The surface this binder covers is a largely greasy patch on the target, where helices meet strands. Aromatic and aliphatic side chains fill its middle, while acidic and basic groups and a few polar loops lie around it. The target is a YybH family protein from Pseudomonadota, and the sequence shown may be only one of its domains. The binder is a nanobody, a single antibody domain that makes contact mainly through its CDR loops. All the structures and binding effects described here are computed, and however plausible they look, none has been measured.

Target sequence: MNDHELAKAIERADQAINRRDLIALMDFYEEDATLVIEPGRFARGKKEIATAFEAIFDFFNQSLVVTQRDFHIIEGGGVALVVCNLKLTTEGKASSPVSMERQPTYVFRKSEDGGWRCLIDNSYGVDVLNMRRSMG

Starting binder sequence: EVQLQASGGGLVQPGGSLRLSCAASGISLKHFTLSWYRQAPGKQREVVATIKVDGTTEYQDSVEGRFTISRDMAKNTVYLQMNSLKPEDTAVYFCNARFSILITVDYWGQGTQVTVSS

Here is the predicted structure of the unmutated complex.
């Protein structure tokens, strides 16, 4: 287990996701954060990000489970780049069962209170280079 | 089990109208981007109309002004109203429901034949 505070922050976000706690999850993000919904499409700001998570929780009938590990953290200039392994699975009854792995990239910004909040959440990592997916 | 049931096709004269319906079971369409595609014999399947989760619509140039996509979430159904039909609109029409929030899943209905002929 990586003891870096950013690894712990991501693990707390996963726990919030896994218990469907959107209030706790929104504390992970900056007010002006961007979530990559799919290559070329974004949720901007906490309101849109919360809406995106509501939609994915509903899609999986509240059965989505996320875990992240193998954190690689590069700090510079009050920001941090994090690359890690993400596993998405479904437990219980889901309309579209999933078991998949991704290698997301995150950008965190250190806030005035000394804590880190996510500014860019890109769960697709380098797969954003596949521009044809968003065009159909 | 998730199913999309497309219906409403048929034979119609040029200038006529048809309304296609696509009812979903096993999943709510609330968070899906919904589209109608068509495929004429020997052609590639092409998108003709899309309605996004926020209600924004997009149309292929050749059908804009003649076709209208709509949805009724109480009936879990997406529609395609096709007016002023032309012979070139002859195709098998397919509905598609795409969920693209942090994962991508597509569901496809079985085709319904639209034939525009004298």
């Amino acid at each position: 287990m990586n003891d870096h505070e950013l690894a712990k922050a991501i693990e707390r976000a996963d726990q919030a996701i896994n218990r469907r706690d959107l209030i706790a999850l929104m504390d992970f993000y900056e007010e002006d954060a961007t979530l990559v919904i799919e290559p070329g499409r974004f949720a901007r700001g906490k309101k849109e990000i919360a809406t995106a998570f509501e939609a994915i929780f509903d899609f999986f009938n509240q059965s989505l489970v996320v875990t992240q590990r193998d954190f690689h953290i590069i700090e510079g200039g009050g920001v941090a780049l994090v690359v890690c392994n993400l596993k998405l699975t479904t437990e219980g009854k889901a309309s579209s069962p999933v078991s998949m792995e991704r290698q997301p990239t995150y950008v965190f910004r250190k806030s005035e209170d000394g804590g880190w909040r996510c500014l860019i959440d890109n769960s697709y990592g380098v797969d954003v280079l596949n521009m044809r997916r968003s065009m159909g | 089990e998730v199913q999309l049931q497309a219906s409403g096709g048929g034979l119609v004269q040029p200038g006529g109208s048809l309304r296609l319906s696509c009812a979903a079971s096993g999943i709510s369409l609330k968070h899906f981007t919904l589209s109608w595609y068509r495929q004429a014999p020997g052609k590639q399947r092409e998108v003709v109309a899309t309605i996004k989760v926020d209600g924004t619509t997009e149309y292929q140039d050749s059908v804009e002004g003649r076709f209208t996509i709509s949805r009724d979430m109480a009936k879990n159904t997406v529609y395609l109203q096709m007016n002023s039909l032309k012979p070139e609109d002859t195709a098998v029409y397919f509905c598609n429901a795409r969920f693209s929030i942090l994962i991508t899943v597509d569901y496809w209905g079985q085709g319904t034949q639209v034939t525009v002929s004298s």

Numbering runs sequentially along each chain and follows no antibody scheme. In the starting model, CDR3 does most of the work. Binder Ile101, Leu102 and Ile103 pack into the greasy patch, and Leu102 also pairs backbone to backbone with the target's Ile37. In CDR1, binder Lys30 forms a salt bridge with the target's Asp58, while Ile27 and Phe32 pack on its Phe59. Each design below is compared with the parent, meaning the best design so far.

Problem: Would you expect Leu102Met/Val105Leu, both in CDR3, to help this binder engage the target?

Solution: Yes, it is predicted to help, and both substitutions are carried forward. Leu102 packs on the target's Ile56; Met102 also reaches Leu35, Ala52 and Phe53, and keeps the backbone pairing with Ile37. Residue 105 packs on Phe59 before and after. Methionine's long, flexible side chain may suit this greasy pocket, but the two changes come together, so neither can claim the gain.

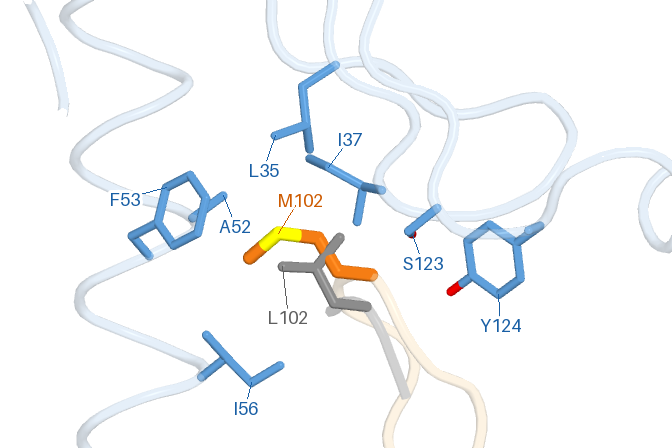
Close-up of Leu102Met, with the old side chain in gray, the new one in orange and the target's Leu35, Ile37, Ala52, Phe53, Ile56, Ser123 and Tyr124 in blue. Here and below, any dashes link polar atoms that lie close in one sampled model; the discussion ignores those that don't recur across predictions.

Problem: Characterise the effect of Met102Leu/Asp106Asn on binding to the target.

Solution: Strongly unfavourable: predicted binding suffers badly, and the parent stays. Leu102 still packs on the target's Leu35, Phe53 and Ile56 and still pairs with Ile37, losing only the packing on Ala52 and exchanging a backbone hydrogen bond to Tyr124 for one to Arg102. CDR3 residue 106 has no steady target contact as Asp or as Asn. These contacts do not account for so large a drop, and the pair cannot be separated.

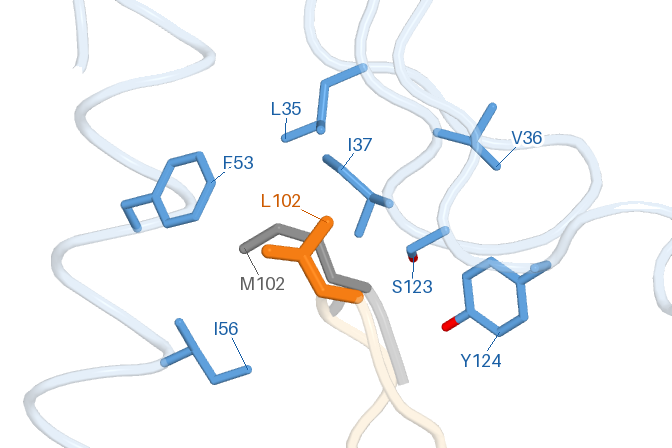
Close-up of Met102Leu beside the target's Leu35, Val36, Ile37, Phe53, Ile56, Ser123 and Tyr124.

Problem: Tell me whether the His31Leu/Ile101Trp variant gains or loses affinity for the target.

Solution: It loses affinity, by a wide margin in the prediction, and is set aside. In the parent, CDR1 His31 packs on the target's Phe59, and CDR3 Ile101 packs on Ile37 and Ala52. The variant's model is too uncertain for its new contacts to be read. Tryptophan is far bulkier than isoleucine and may not fit the same space, though the His31 change could share the blame.

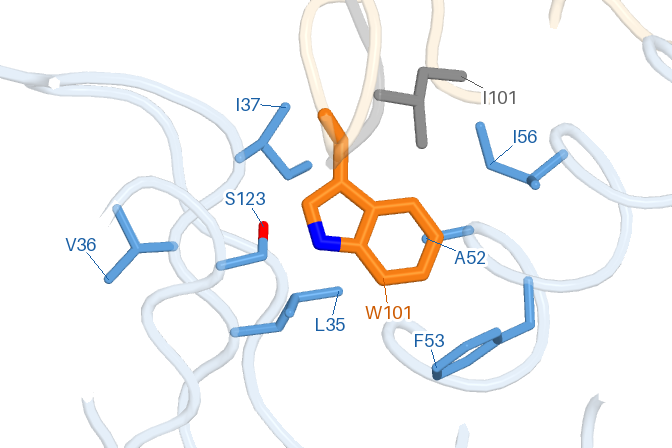
Close-up of Ile101Trp beside the target's Leu35, Val36, Ile37, Ala52, Phe53, Ile56 and Ser123.

Problem: Is Phe99His/Ile103Gln, both in CDR3, an upgrade over the running best for binding?

Solution: No, it is a marked downgrade by prediction, and the parent is kept. Phe99 packs on the target's Ile56 and Phe59, while Ile103 packs on Phe60 and Met100 and makes a backbone hydrogen bond to Tyr124. No trustworthy placement emerges for the two new residues. Both substitutions put polar groups where greasy ones sat, a likely poor match for this patch, but their shares cannot be told apart.

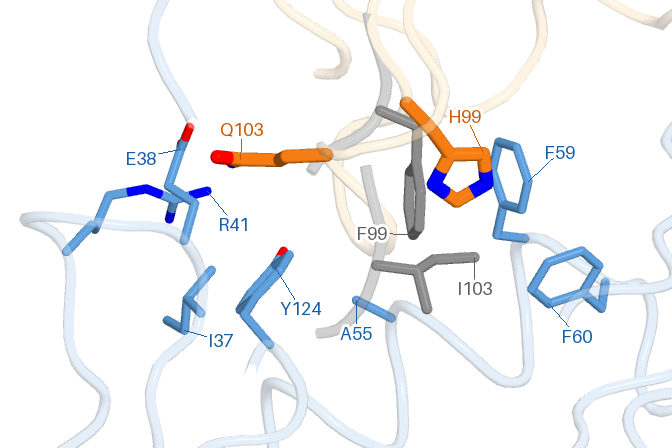
Close-up of Phe99His and Ile103Gln, the variant laid onto the earlier design's pose, near the target's Ile37, Glu38, Arg41, Ala55, Phe59, Phe60 and Tyr124.

Problem: If we introduced Phe32Leu in CDR1, should we expect the binder to improve?

Solution: Yes, improvement is expected, and Leu32 joins the parent. Both the old and the new residue pack on the target's Phe59. Around it, binder Ile27 now packs on Phe59, Lys30 forms its salt bridge with Asp58 and His31 packs on Ala55. In exchange, Arg98 and Ser100 lose their polar contacts with Glu38, and Leu105 leaves Phe59. Leucine is smaller yet still greasy, which may let the neighbouring CDR1 residues settle better.

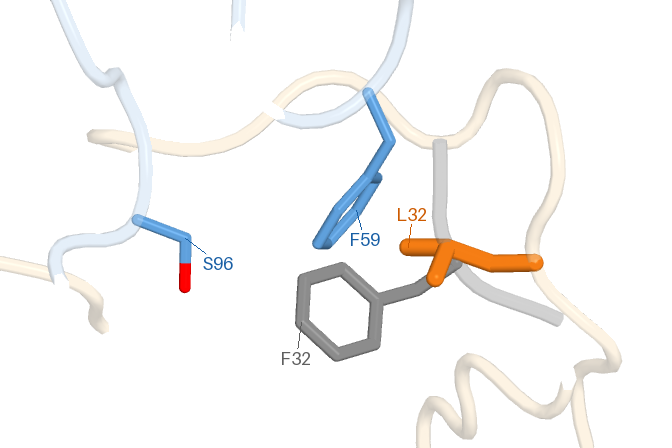
Close-up of Phe32Leu beside the target's Phe59 and Ser96.

Problem: For the Lys30Ser/Ile101Leu variant, indicate the direction of any change in binding to the target.

Solution: Downward: binding is predicted to deteriorate, so neither substitution is kept. CDR1 Lys30 holds a salt bridge with the target's Asp58, and Ser30 has no steady contact. His31 beside it also lets go of Ala55 and Asp58. In CDR3, Leu101 keeps the packing on Ile37 and Ala52 and adds Ala55 and Ile56. Serine carries no charge to answer Asp58, which probably contributes, but the paired change leaves this unproven.

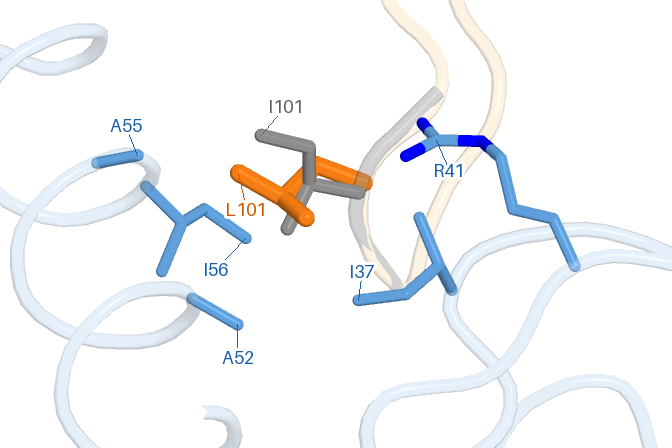
Close-up of Ile101Leu beside the target's Ile37, Arg41, Ala52, Ala55 and Ile56.

Problem: Would you expect Ser100His/Ile101Leu, neighbours in CDR3, to help this binder engage the target?

Solution: No, it is predicted to hinder engagement, and the parent stands. Ser100 packs on the target's Glu38 and makes a backbone hydrogen bond to Arg41; His100 keeps both and adds a hydrogen bond to Glu38. Leu101 again gains packing on Ala55 and Ile56. The contacts look richer, yet the design fares worse, and they do not say why. Leu101 has now appeared in two weaker designs, though never alone.

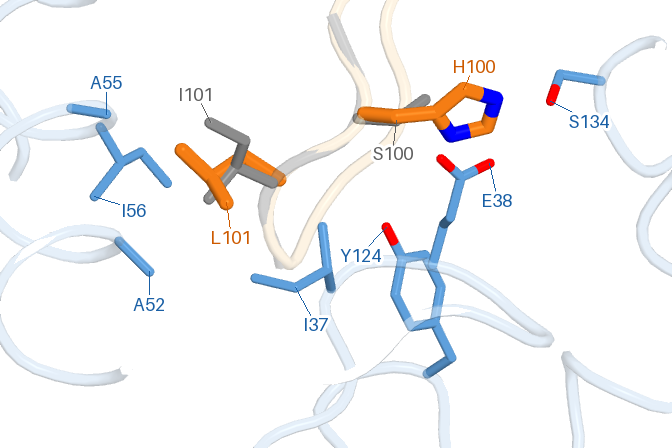
Close-up of Ser100His and Ile101Leu beside the target's Ile37, Glu38, Ala52, Ala55, Ile56, Tyr124 and Ser134.

Problem: Characterise the effect of Lys52Leu, in CDR2, on binding to the target.

Solution: Neutral: predicted binding is essentially unaltered, and the parent keeps Lys52. Neither the lysine nor the leucine has a steady contact with the target. Exchanging a charged side chain for a greasy one probably matters little here because the position lies away from the interface.

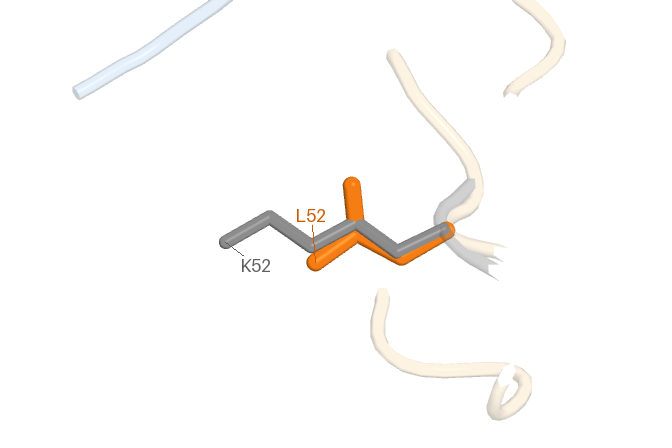
Close-up of Lys52Leu, where no target residue is close enough to be drawn.

Problem: Tell me whether the Met102Phe variant, changed in CDR3, gains or loses affinity for the target.

Solution: It is predicted to lose affinity, and Met102 remains. Phe102 still packs on the target's Leu35, Phe53 and Ile56, pairs with Ile37 and even adds backbone hydrogen bonds to Arg102 and Tyr124. It gives up Ala52, however, while binder Ile103 loses Ile56 and Thr104 loses its hydrogen bond to Tyr124. A rigid aromatic ring probably adapts to this pocket less well than flexible methionine.

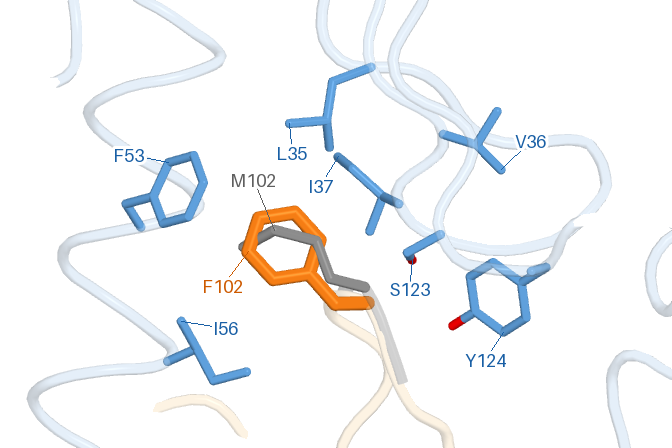
Close-up of Met102Phe beside the target's Leu35, Val36, Ile37, Phe53, Ile56, Ser123 and Tyr124.

Problem: Is Tyr107Phe, late in CDR3, an upgrade over the running best for binding?

Solution: No, it is a sideways move by prediction, and Tyr107 stays in the parent. Tyr107 makes a hydrogen bond to the target's Ser96. Phe107 lacks the hydroxyl group and packs on Phe59 instead, where binder Leu105 joins it. One polar contact is traded for greasy ones, and the two may roughly balance.

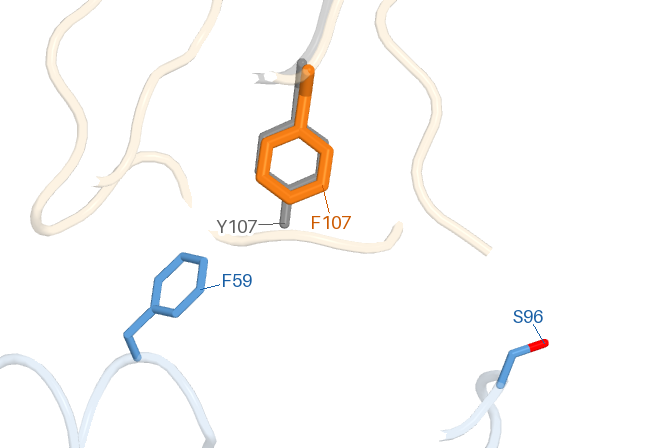
Close-up of Tyr107Phe beside the target's Phe59 and Ser96.

Problem: If we introduced Arg98Gln/Ile103Trp in CDR3, should we expect the binder to improve?

Solution: No, a decline is expected, and neither substitution is adopted. Arg98 has no steady target contact, and Gln98 only brushes Arg132. Trp103 keeps the target's Ile56, Leu88 and Met100, loses Phe60 and reaches on to Leu64, Val66 and Leu86. Meanwhile Met102 loses Ala52, and Ser100 its backbone hydrogen bond to Arg41. Tryptophan's bulk may disturb its neighbours more than its extra packing repays, though Gln98 might also play a part.

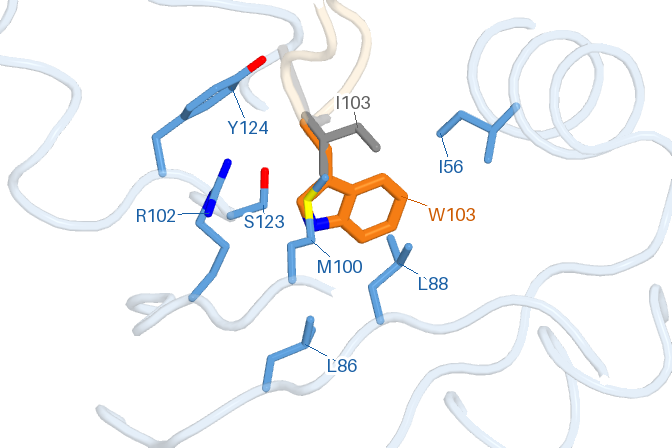
Close-up of Ile103Trp beside the target's Ile56, Leu86, Leu88, Met100, Arg102, Ser123 and Tyr124.

Problem: For the Ile103Val variant, indicate the direction of any change in binding to the target.

Solution: No directional change is predicted, and the parent keeps Ile103. The isoleucine packs on the target's Ile56, Phe60, Leu88 and Met100. Val103 holds on to Phe60, Met100 and the backbone hydrogen bond to Tyr124, but drops Ile56 and Leu88. Valine is only slightly smaller and just as greasy, which probably explains why so little is lost.

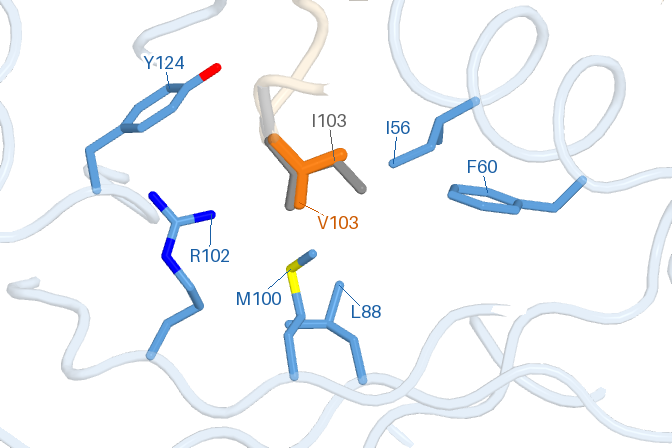
Close-up of Ile103Val beside the target's Ile56, Phe60, Leu88, Met100, Arg102 and Tyr124.

Problem: Would you expect Ile103Tyr, at the same CDR3 position, to help this binder engage the target?

Solution: No, the prediction is that it hinders engagement, so Ile103 stays. Tyr103 keeps its packing on the target's Leu88 and Met100 but loses Ile56, Phe60 and the backbone hydrogen bond to Tyr124. Binder Met102 also comes away from Ala52. New contacts elsewhere, such as Ser100 with Glu38, do not make up for this. Tyrosine is larger and carries a polar hydroxyl, which likely suits this greasy site poorly.

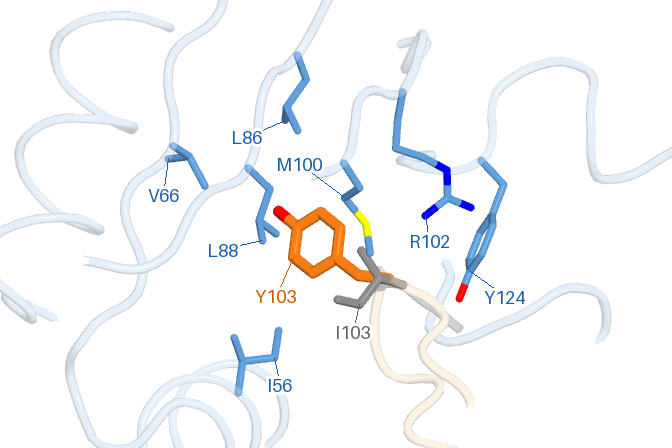
Close-up of Ile103Tyr beside the target's Ile56, Val66, Leu86, Leu88, Met100, Arg102 and Tyr124.

Problem: Characterise the effect of Ile27Ser/Thr33Ala, both in CDR1, on binding to the target.

Solution: Favourable: binding is predicted to improve, and both substitutions enter the parent. Ile27 packs on the target's Phe59, whereas Ser27 makes only fleeting contact with Phe59 and Ser96. Residue 33 has no steady contact in either form. Nearby, binder Glu1 now pairs backbone to backbone with Ser95, and Gly26 makes a backbone hydrogen bond to it. Small, polar serine may suit this loop-facing edge, but the gain belongs to the pair.

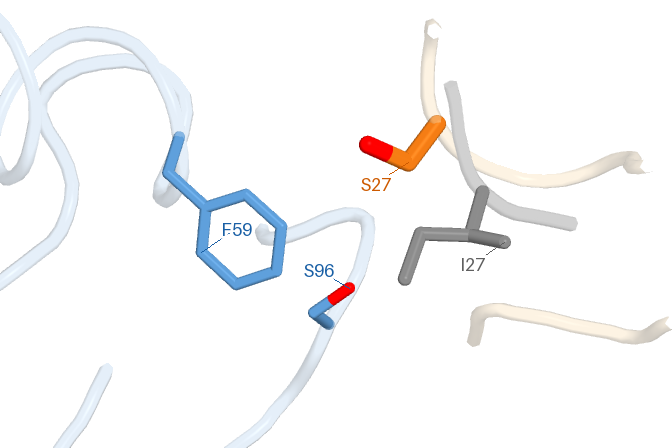
Close-up of Ile27Ser beside the target's Phe59 and Ser96.

Problem: Tell me whether the Met102Pro variant, changed in CDR3, gains or loses affinity for the target.

Solution: It loses affinity heavily in the prediction, and Met102 is retained. Pro102 keeps packing on the target's Ile56 and a backbone hydrogen bond to Ser123, but loses Leu35, Ala52, Phe53 and the backbone pairing with Ile37. Binder Ile103 also loses Ile56 and its hydrogen bond to Tyr124. Proline's ring stiffens the backbone and leaves it no N-H to offer, a likely handicap in a strand-like pairing.

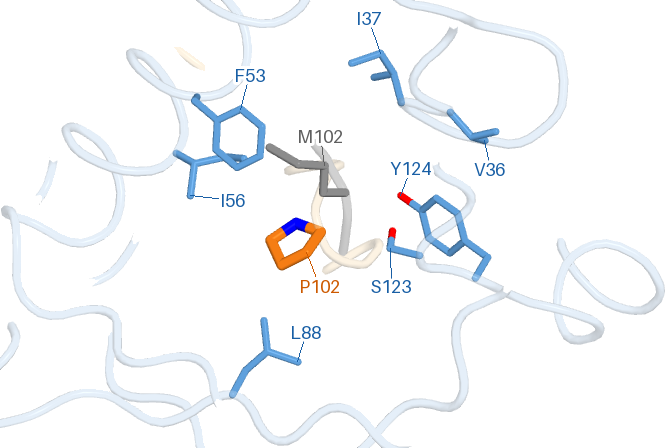
Close-up of Met102Pro beside the target's Val36, Ile37, Phe53, Ile56, Leu88, Ser123 and Tyr124.

The overall best is therefore the parent carrying Ile27Ser, Phe32Leu, Thr33Ala, Leu102Met and Val105Leu, predicted to bind far better than the starting design.

Best binder sequence: EVQLQASGGGLVQPGGSLRLSCAASGSSLKHLALSWYRQAPGKQREVVATIKVDGTTEYQDSVEGRFTISRDMAKNTVYLQMNSLKPEDTAVYFCNARFSIMITLDYWGQGTQVTVSS

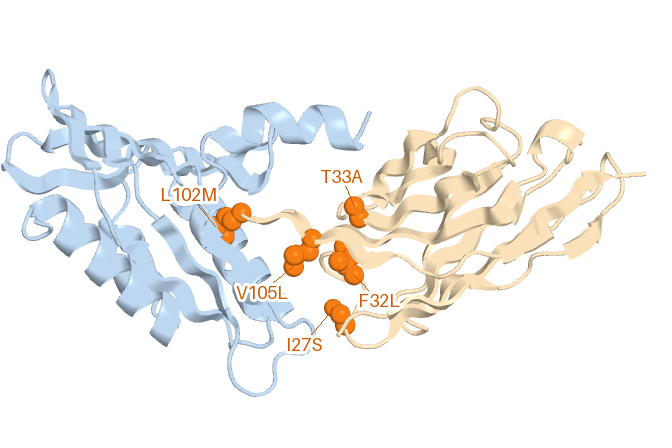
The whole final complex, with the target in pale blue, the binder in pale orange and the side chains that differ from the start as orange spheres.

What does this target want from a binder? The predictions favor a greasy CDR3 centred on residues 101 to 103. Position 102 does best with a long, flexible methionine that packs among Leu35, Ala52, Phe53 and Ile56 while its backbone pairs with Ile37; phenylalanine is weaker there and proline much weaker. Position 103 needs a compact aliphatic side chain, and isoleucine and valine serve about equally. Tyrosine is worse, while tryptophan and glutamine also fail, though only alongside other changes. Isoleucine looks the safest choice at 101, since every design that replaces it declines, always with a partner substitution. Phe99 is probably worth keeping for the same reason, with the same doubt.

In CDR1, leucine at 32 is favored over phenylalanine against Phe59. Lysine at 30 matches the charge of Asp58, and losing it coincides with a decline. Serine at 27 appears acceptable at the edge near Ser95 and Ser96, though it is tested only together with Ala33. Positions 52 and 107 tolerate the changes tried. Above all, the predictions advise against proline at 102, bulky aromatics at 102 or 103, and judging a design by its added contacts alone, since several variants gain contacts and still fare worse.